Designing a minibinder against human C11orf68

A surface that mixes charged and nonpolar side chains poses an awkward chemical problem: a binder has to cover the greasy patches without stranding charges away from water. The target here, human C11orf68, presented such a surface, with leucines lying among arginines and acidic residues.

The target sequence was: EDGFTAEHLAAEAMAADMDPWLVFDARTTPATELDAWLAKYPPSQVTRYGDPGSPNSEPVGWIAVYGQGYSPNSGDVQGLQAAWEALQTSGRPITPGTLRQLAITHHVLSGKWLMHLAPGFKLDHAWAGIARAVVEGQLQVAKVSPRAKEGGRQVICVYTDDFTDRLGVLEADSAIRAAGIKCLLTYKPDVYTYLGIYRANRWHLCPTLYESRFQLGGSARGSRVLDRANNVELT

The starting design, an 80-residue minibinder, was: SETIEVTVTEETSPEEVAEEIVKALEEGAEKVRLTAYGREAIERALYAIIIVAKRLGYTITVTIEKEDGKTIYTISLEKE

Predicted complex (target, then binder):
Amino acid sequence: EDGFTAEHLAAEAMAADMDPWLVFDARTTPATELDAWLAKYPPSQVTRYGDPGSPNSEPVGWIAVYGQGYSPNSGDVQGLQAAWEALQTSGRPITPGTLRQLAITHHVLSGKWLMHLAPGFKLDHAWAGIARAVVEGQLQVAKVSPRAKEGGRQVICVYTDDFTDRLGVLEADSAIRAAGIKCLLTYKPDVYTYLGIYRANRWHLCPTLYESRFQLGGSARGSRVLDRANNVELT
Amino acid sequence: SETIEVTVTEETSPEEVAEEIVKALEEGAEKVRLTAYGREAIERALYAIIIVAKRLGYTITVTIEKEDGKTIYTISLEKE
């Protein structure tokens, strides 16, 4: 059952990745066009499969904004996946340190801050703030899921280059908070996603590396960040 | 002659398709092509591919292309 659940989540993720994305690419598109694009494609109205009345007629897997500095580099994902399969049959222990080392060896170092919001104005407003931060250079790349048929929460992913660079991850958290985001944020390294390791996994790994909680009335940073792997508060 | 074509729909059993793929490849088919249109069909095709990969392990190669709004998965055995 747990094996089928993990396989189901991996299959859903692959399907979204393969469908068309709606992309605002700051490397090729003037920043002055961003507001019109955001108004045309609010994530609460863009449907996963192109429902009648939505701004899209075709399936949309993700809505994304690429910053000026975005350089697509997933690392050696195929080598990572092969090494992971070999490790599972080797008899060696599988630990968070094991995953960290695999990610380093194969240069799969990206990760993402995640936030989950219900469809509507709050989601669209949060996405617009994140998109502006990306185009202005405070963040590098972000995406948001389209509206699902059943409704439910949508996810905004804000990427960072290197999950082992704790300062870089914390700087992204600060930029998210500066955009006015007050909800809970969780951070997941991409290595867990590429290997299909979700919260319910047979190795009892925790794919959430950090949690960030907004702190009312605090410093300019405005958040408390917990390192979930070591149970240490970083702020 | 050596390529088996399977159309995957919202009604397709991924488990049954996976068995058909494994059987075809083990019986000498060079390639199996799965064609899917729409979310549910794609999910079922991916489930089938995952089942095949678990059964055959690293001995398979899967390539993916899109044609005329359809997704095509081509599955073959590695030669080594």

All the structures and binding outcomes described here came from computation, and none was measured. Each trial mutated the best design so far, the incumbent. Mutations always refer to the binder.

Trial 1 combined Leu46Val, in the binder's second helix, with Lys66Asn, in its third strand, and was predicted to be neutral. Neither the start nor the variant could be placed reliably on the target, so the start remained the incumbent.

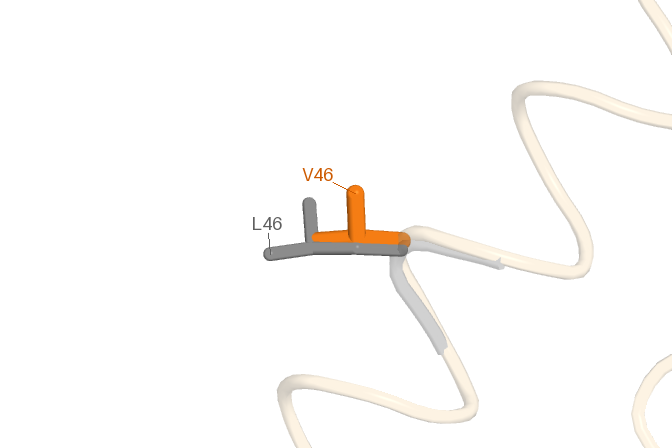
Leu46Val is shown with the old side chain in gray and the new in orange; target residues, blue in other close-ups, were too distant to draw. These views use one predicted model apiece and draw its polar contacts as dashes; the discussion ignores those that don't recur across predictions.

Trial 2 made two mutations in the second helix, Arg39Leu and Tyr47Gln, and scored level with the start. There was still no credible binding arrangement to interpret, and both were dropped.

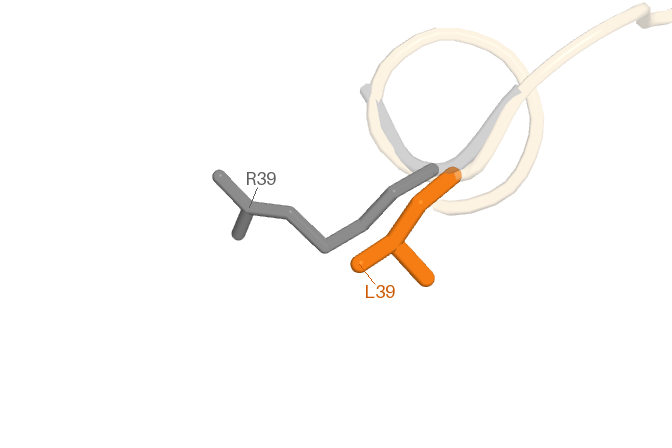
Arg39Leu is shown, with no target residue near enough to draw.

Trial 3 introduced Tyr47Glu, Ile50Phe and Thr59Arg, which together were computed to be strongly favorable. A defined interface appeared. The binder's Phe50 lay against target Arg166, Asp227, Asn230 and Val232, where a flat ring could plausibly cover both nonpolar atoms and the faces of polar groups. Its loop residue Arg59 rested on target Leu226 and Asn231, despite the nearby positive charge of target Arg228, while Glu47 made no lasting contact. No single mutation could be credited, and all three were carried forward.

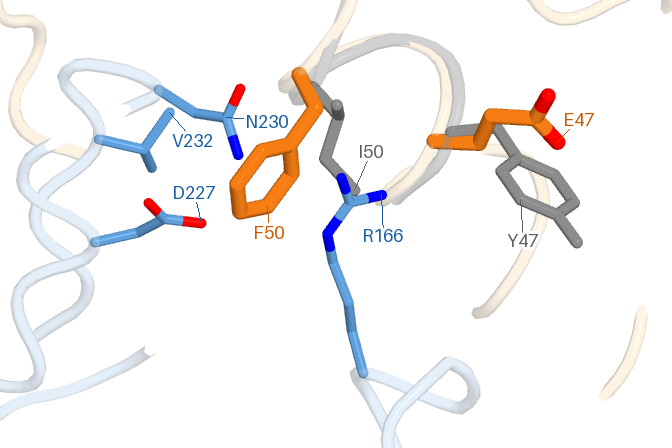
Ile50Phe and Tyr47Glu are shown with target Arg166, Asp227, Asn230 and Val232.

Trial 4 tested Lys66Arg alone, and it was predicted to be severely deleterious. The lysine had made no persistent contact and the mutation preserved its charge, yet the binder no longer docked convincingly. The contacts offered no explanation, and the incumbent stayed.

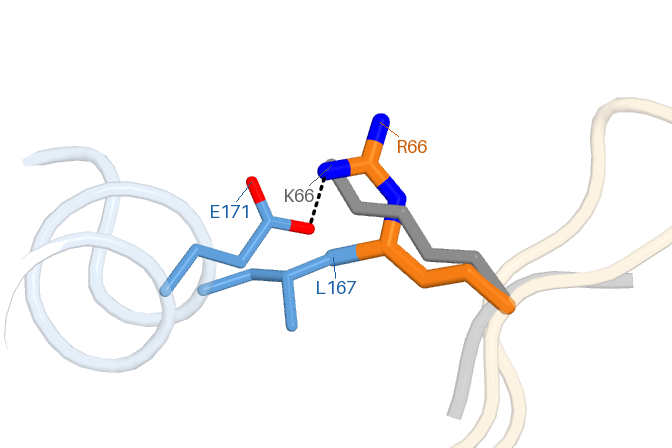
Lys66Arg is shown with target Leu167 and Glu171.

Trial 5, Leu46Trp with Val52Ala, scored below the incumbent. The binder's Leu46 had touched target Arg166 and Leu167, whereas the larger tryptophan met Arg166 and Leu234. Position 52, on the same helix, stayed out of contact. Binder Glu43 gained a salt bridge to target Arg100, but binder Arg39 and Ile42 left target Leu167, and Arg39 lost its salt bridge to target Glu171. Binder Arg39 and Arg59 also approached target Arg100 and Arg224, respectively. Lost packing and added repulsion may have outweighed the gain, and the pair was discarded.

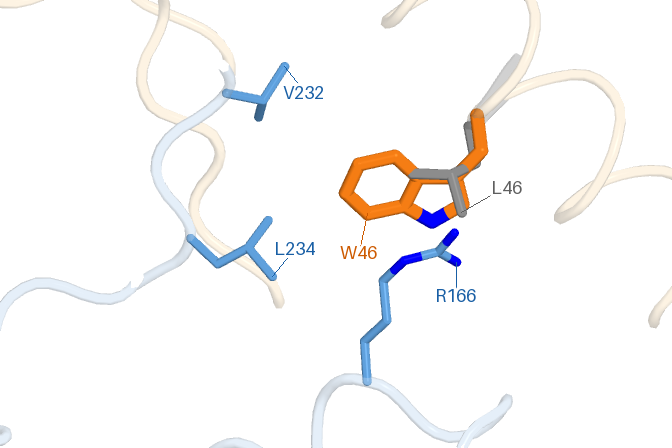
Leu46Trp is shown with target Arg166, Val232 and Leu234.

In trial 6, Ile42Leu and Phe50Val were expected to hurt badly. The binder's Ile42 had leaned on target Leu167, and Phe50 had covered the patch around target Asn230. With both changed, the placement became uncertain. Valine may have been too short for that patch, though its effect was not isolated. Neither was kept.

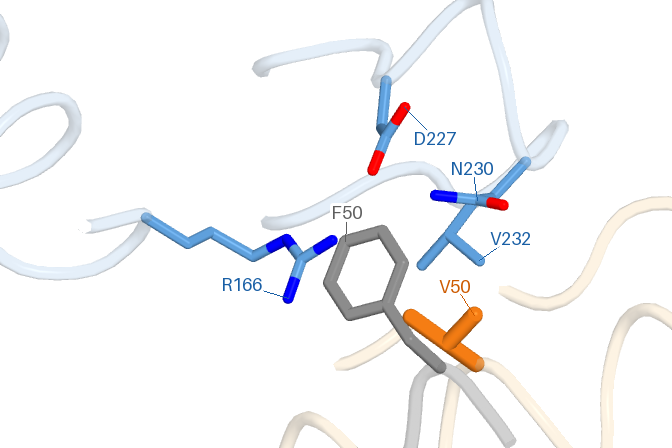
Phe50Val is shown with target Arg166, Asp227, Asn230 and Val232.

Trial 7 brought together Phe50Ile, Lys66Leu and Glu67Arg, and scored far below the incumbent. No dependable complex emerged, and the set was dropped. Of the replaced residues, only the phenylalanine had held steady contacts, making its loss a suspect, but the two strand mutations could not be cleared.

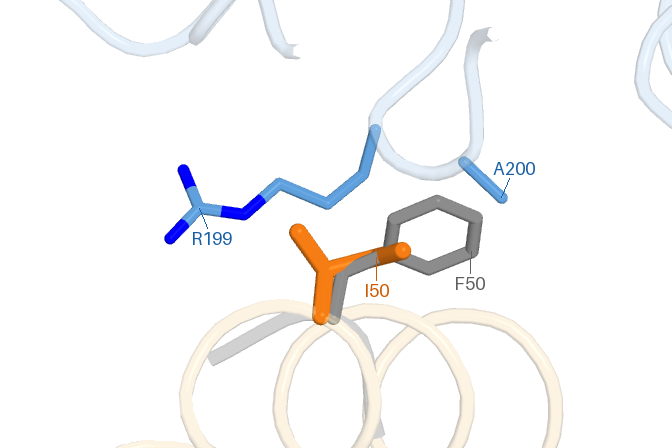
Phe50Ile is shown with target Arg199 and Ala200.

Trial 8 paired Leu46Met with Phe50Leu and was computed to be unfavorable. The binder stayed docked, but Met46 retained only target Arg166, and Leu50 only target Asn230. A new hydrogen bond from binder Arg59 to target Asn231 apparently did not repay the thinner packing, and the incumbent stood.

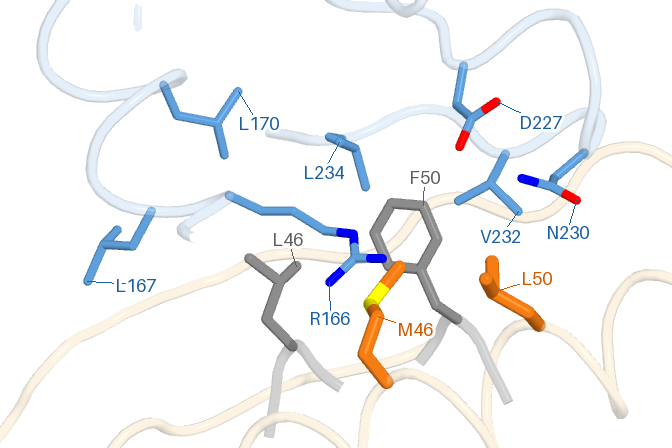
Phe50Leu and Leu46Met are shown with target Arg166, Leu167, Asp227, Asn230 and Val232.

Trial 9 combined Leu46Trp, Phe50Ile and Thr61Arg, a set predicted to be slightly beneficial. The binder shifted, with Trp46 against target Arg166 and Leu234, and Ile50 against Asn230 alone. On the third strand, Thr61 had only grazed target Glu233 and Thr235, whereas the longer arginine settled against Thr235.

As in trial 5, binder Arg39 and Ile42 lost their old partners and Glu43 paired with target Arg100. This time, however, Arg39 found a salt bridge to target Asp162 and a hydrogen bond to target Thr164. That better placement of charge may explain why two mutations from losing variants were now accommodated. This design became the incumbent.

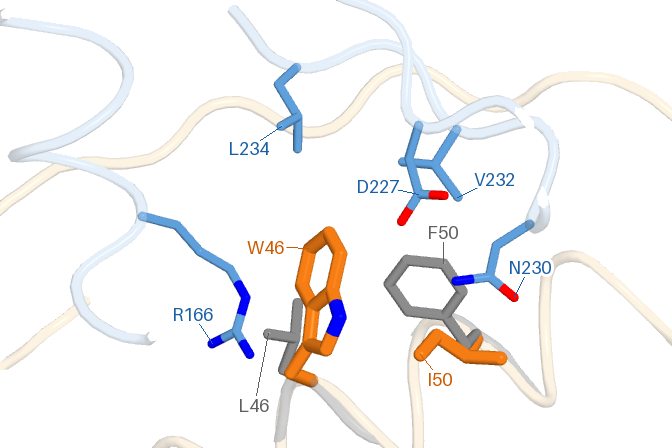
Leu46Trp and Phe50Ile are shown with target Arg166, Asp227, Asn230, Val232 and Leu234.

Trial 10, with Trp46Leu, Lys54Tyr and Arg61Val, was predicted to be very harmful. It replaced side chains that had rested on target Arg166, Leu234 and Thr235, along with a helix lysine outside the interface, and left no well-defined complex. Perhaps the shifted arrangement needed tryptophan's bulk once the binder's Phe50 was gone. The incumbent was retained.

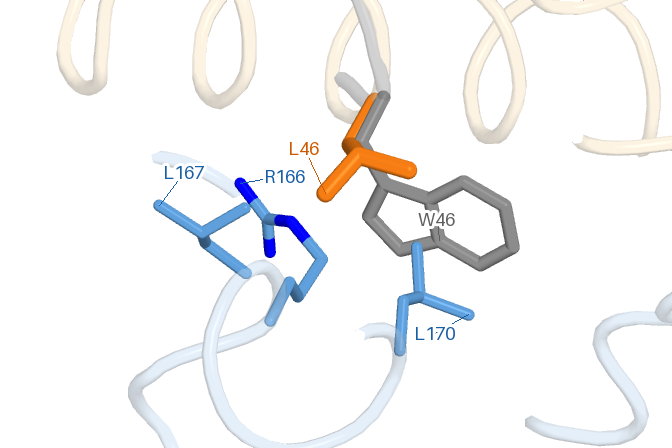
Trp46Leu is shown with target Arg166, Leu167 and Leu170.

Trial 11 made Glu20Arg, Val52Ala, Lys66Arg and Glu78Thr, and scored slightly above the incumbent. Binder helix positions 20 and 52 stayed out of contact, and the loop residue Thr78 just brushed target Glu233. Where Lys66 had skimmed target Leu167, Arg66 lay against it and formed a salt bridge with target Asp165. That was a plausible, though unisolated, source of the gain. The same mutation had fared badly in trial 4, before the binder shifted, so its value seemed to depend on context. All four were carried forward.

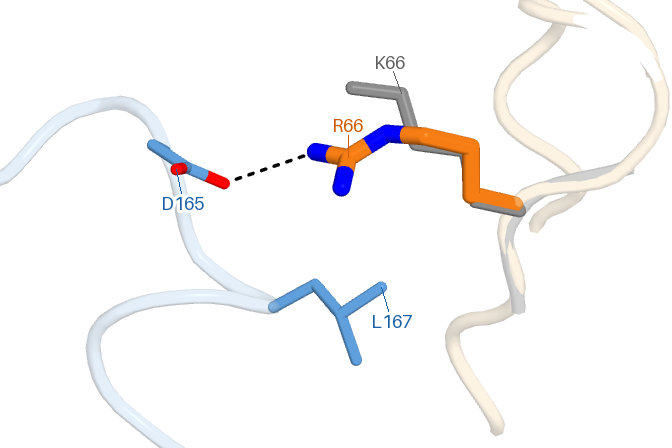
Lys66Arg is shown with target Asp165 and Leu167.

In trial 12, Arg39Tyr, Arg59His, Ile60Glu, Tyr73Trp and Thr78Arg were computed to be highly unfavorable. The variant had no trustworthy placement and was dropped. Among several possible causes, tyrosine could not reproduce Arg39's salt bridge to target Asp162, and tryptophan lacked the hydroxyl of Tyr73, a fourth-strand residue that had hydrogen-bonded to target Arg166. Glutamate also put a charge where Ile60 had covered target Val232, beside backbone hydrogen bonds to target Asn231 and Glu233.

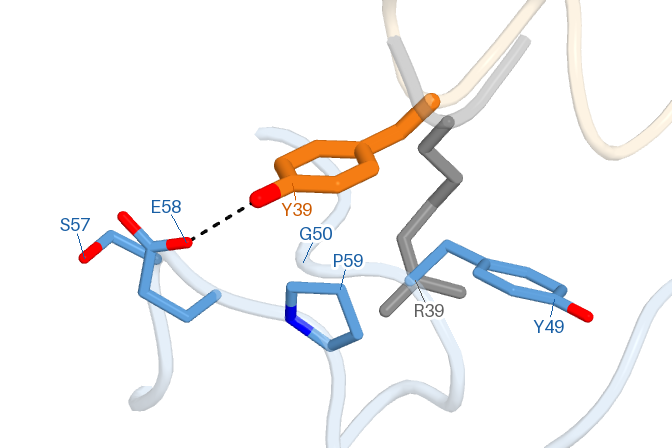
Arg39Tyr is shown with target Tyr49, Gly50, Ser57, Glu58 and Pro59.

Trial 13 introduced Glu2Lys, Glu26Lys, Ile50Met, Arg61Val and Thr78Glu, and was expected to help a little. Both lysines stayed off the interface, and Met50 kept isoleucine's contact with target Asn230. Val61 only skimmed target Glu233 and Thr235, giving up a salt bridge that Arg61 had by then formed with Glu233. The restored Glu78 paired with target Arg224, which may have compensated, despite the nearby negative charge of Glu233. All five entered the incumbent.

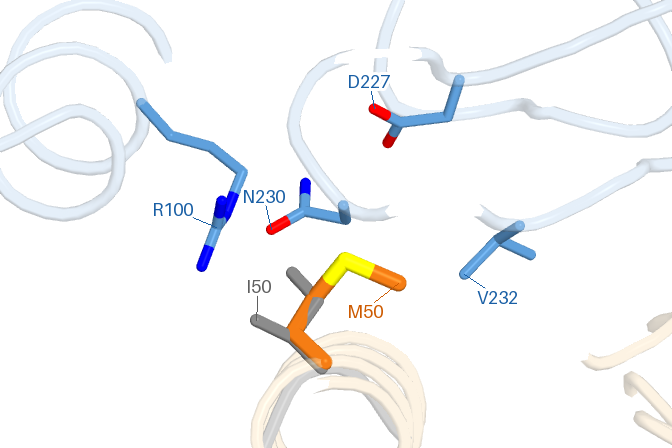
Ile50Met is shown with target Arg100, Asp227, Asn230 and Val232.

Trial 14, Val61His with Val62Arg, was predicted to be strongly deleterious. The binder's Val61 had been peripheral, but Val62 had sat against target Val232 while its backbone hydrogen-bonded to those of target Glu233 and Thr235. A long, charged side chain there may have disrupted this strand pairing, although the histidine could also have contributed. The variant lost its defined placement and was discarded.

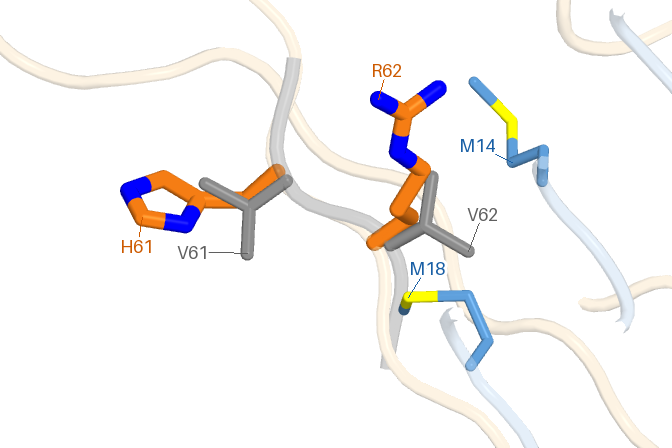
Val62Arg and Val61His are shown with target Met14 and Met18.

The overall best design came from trial 13. It scored far above the start, and its interface was predicted with confidence.

Its sequence was: SKTIEVTVTEETSPEEVAERIVKALKEGAEKVRLTAYGREAIERAWEAIMIAAKRLGYRIVVTIEREDGKTIYTISLEKE

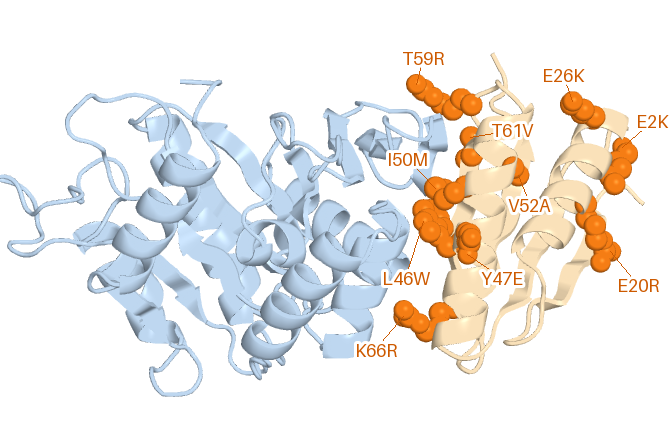
The whole final complex is shown with the target in pale blue, the binder in pale orange, and side chains that differ from the start as orange spheres.

The predictions favored a binder strand paired, backbone to backbone, with target Glu233 and Thr235. Along it, the binder's branched, nonpolar Ile60 and Val62 covered target Val232, and Ile64 met target Arg166, Leu167, Leu170 and Leu234. On the second helix they favored hydrophobic residues at positions 46 and 50, with an aromatic ring at one of the two in every improved design.

Around that core, the favored design matched charges: binder Arg39 with target Asp162, Glu43 with target Arg100 and Arg166, Arg66 with target Asp165, and Glu78 with target Arg224. The predictions, mostly from combined mutations, argued against putting charge at binder positions 60 or 62, leaving both 46 and 50 without a ring, or giving up the polar contacts of Arg39 and Tyr73.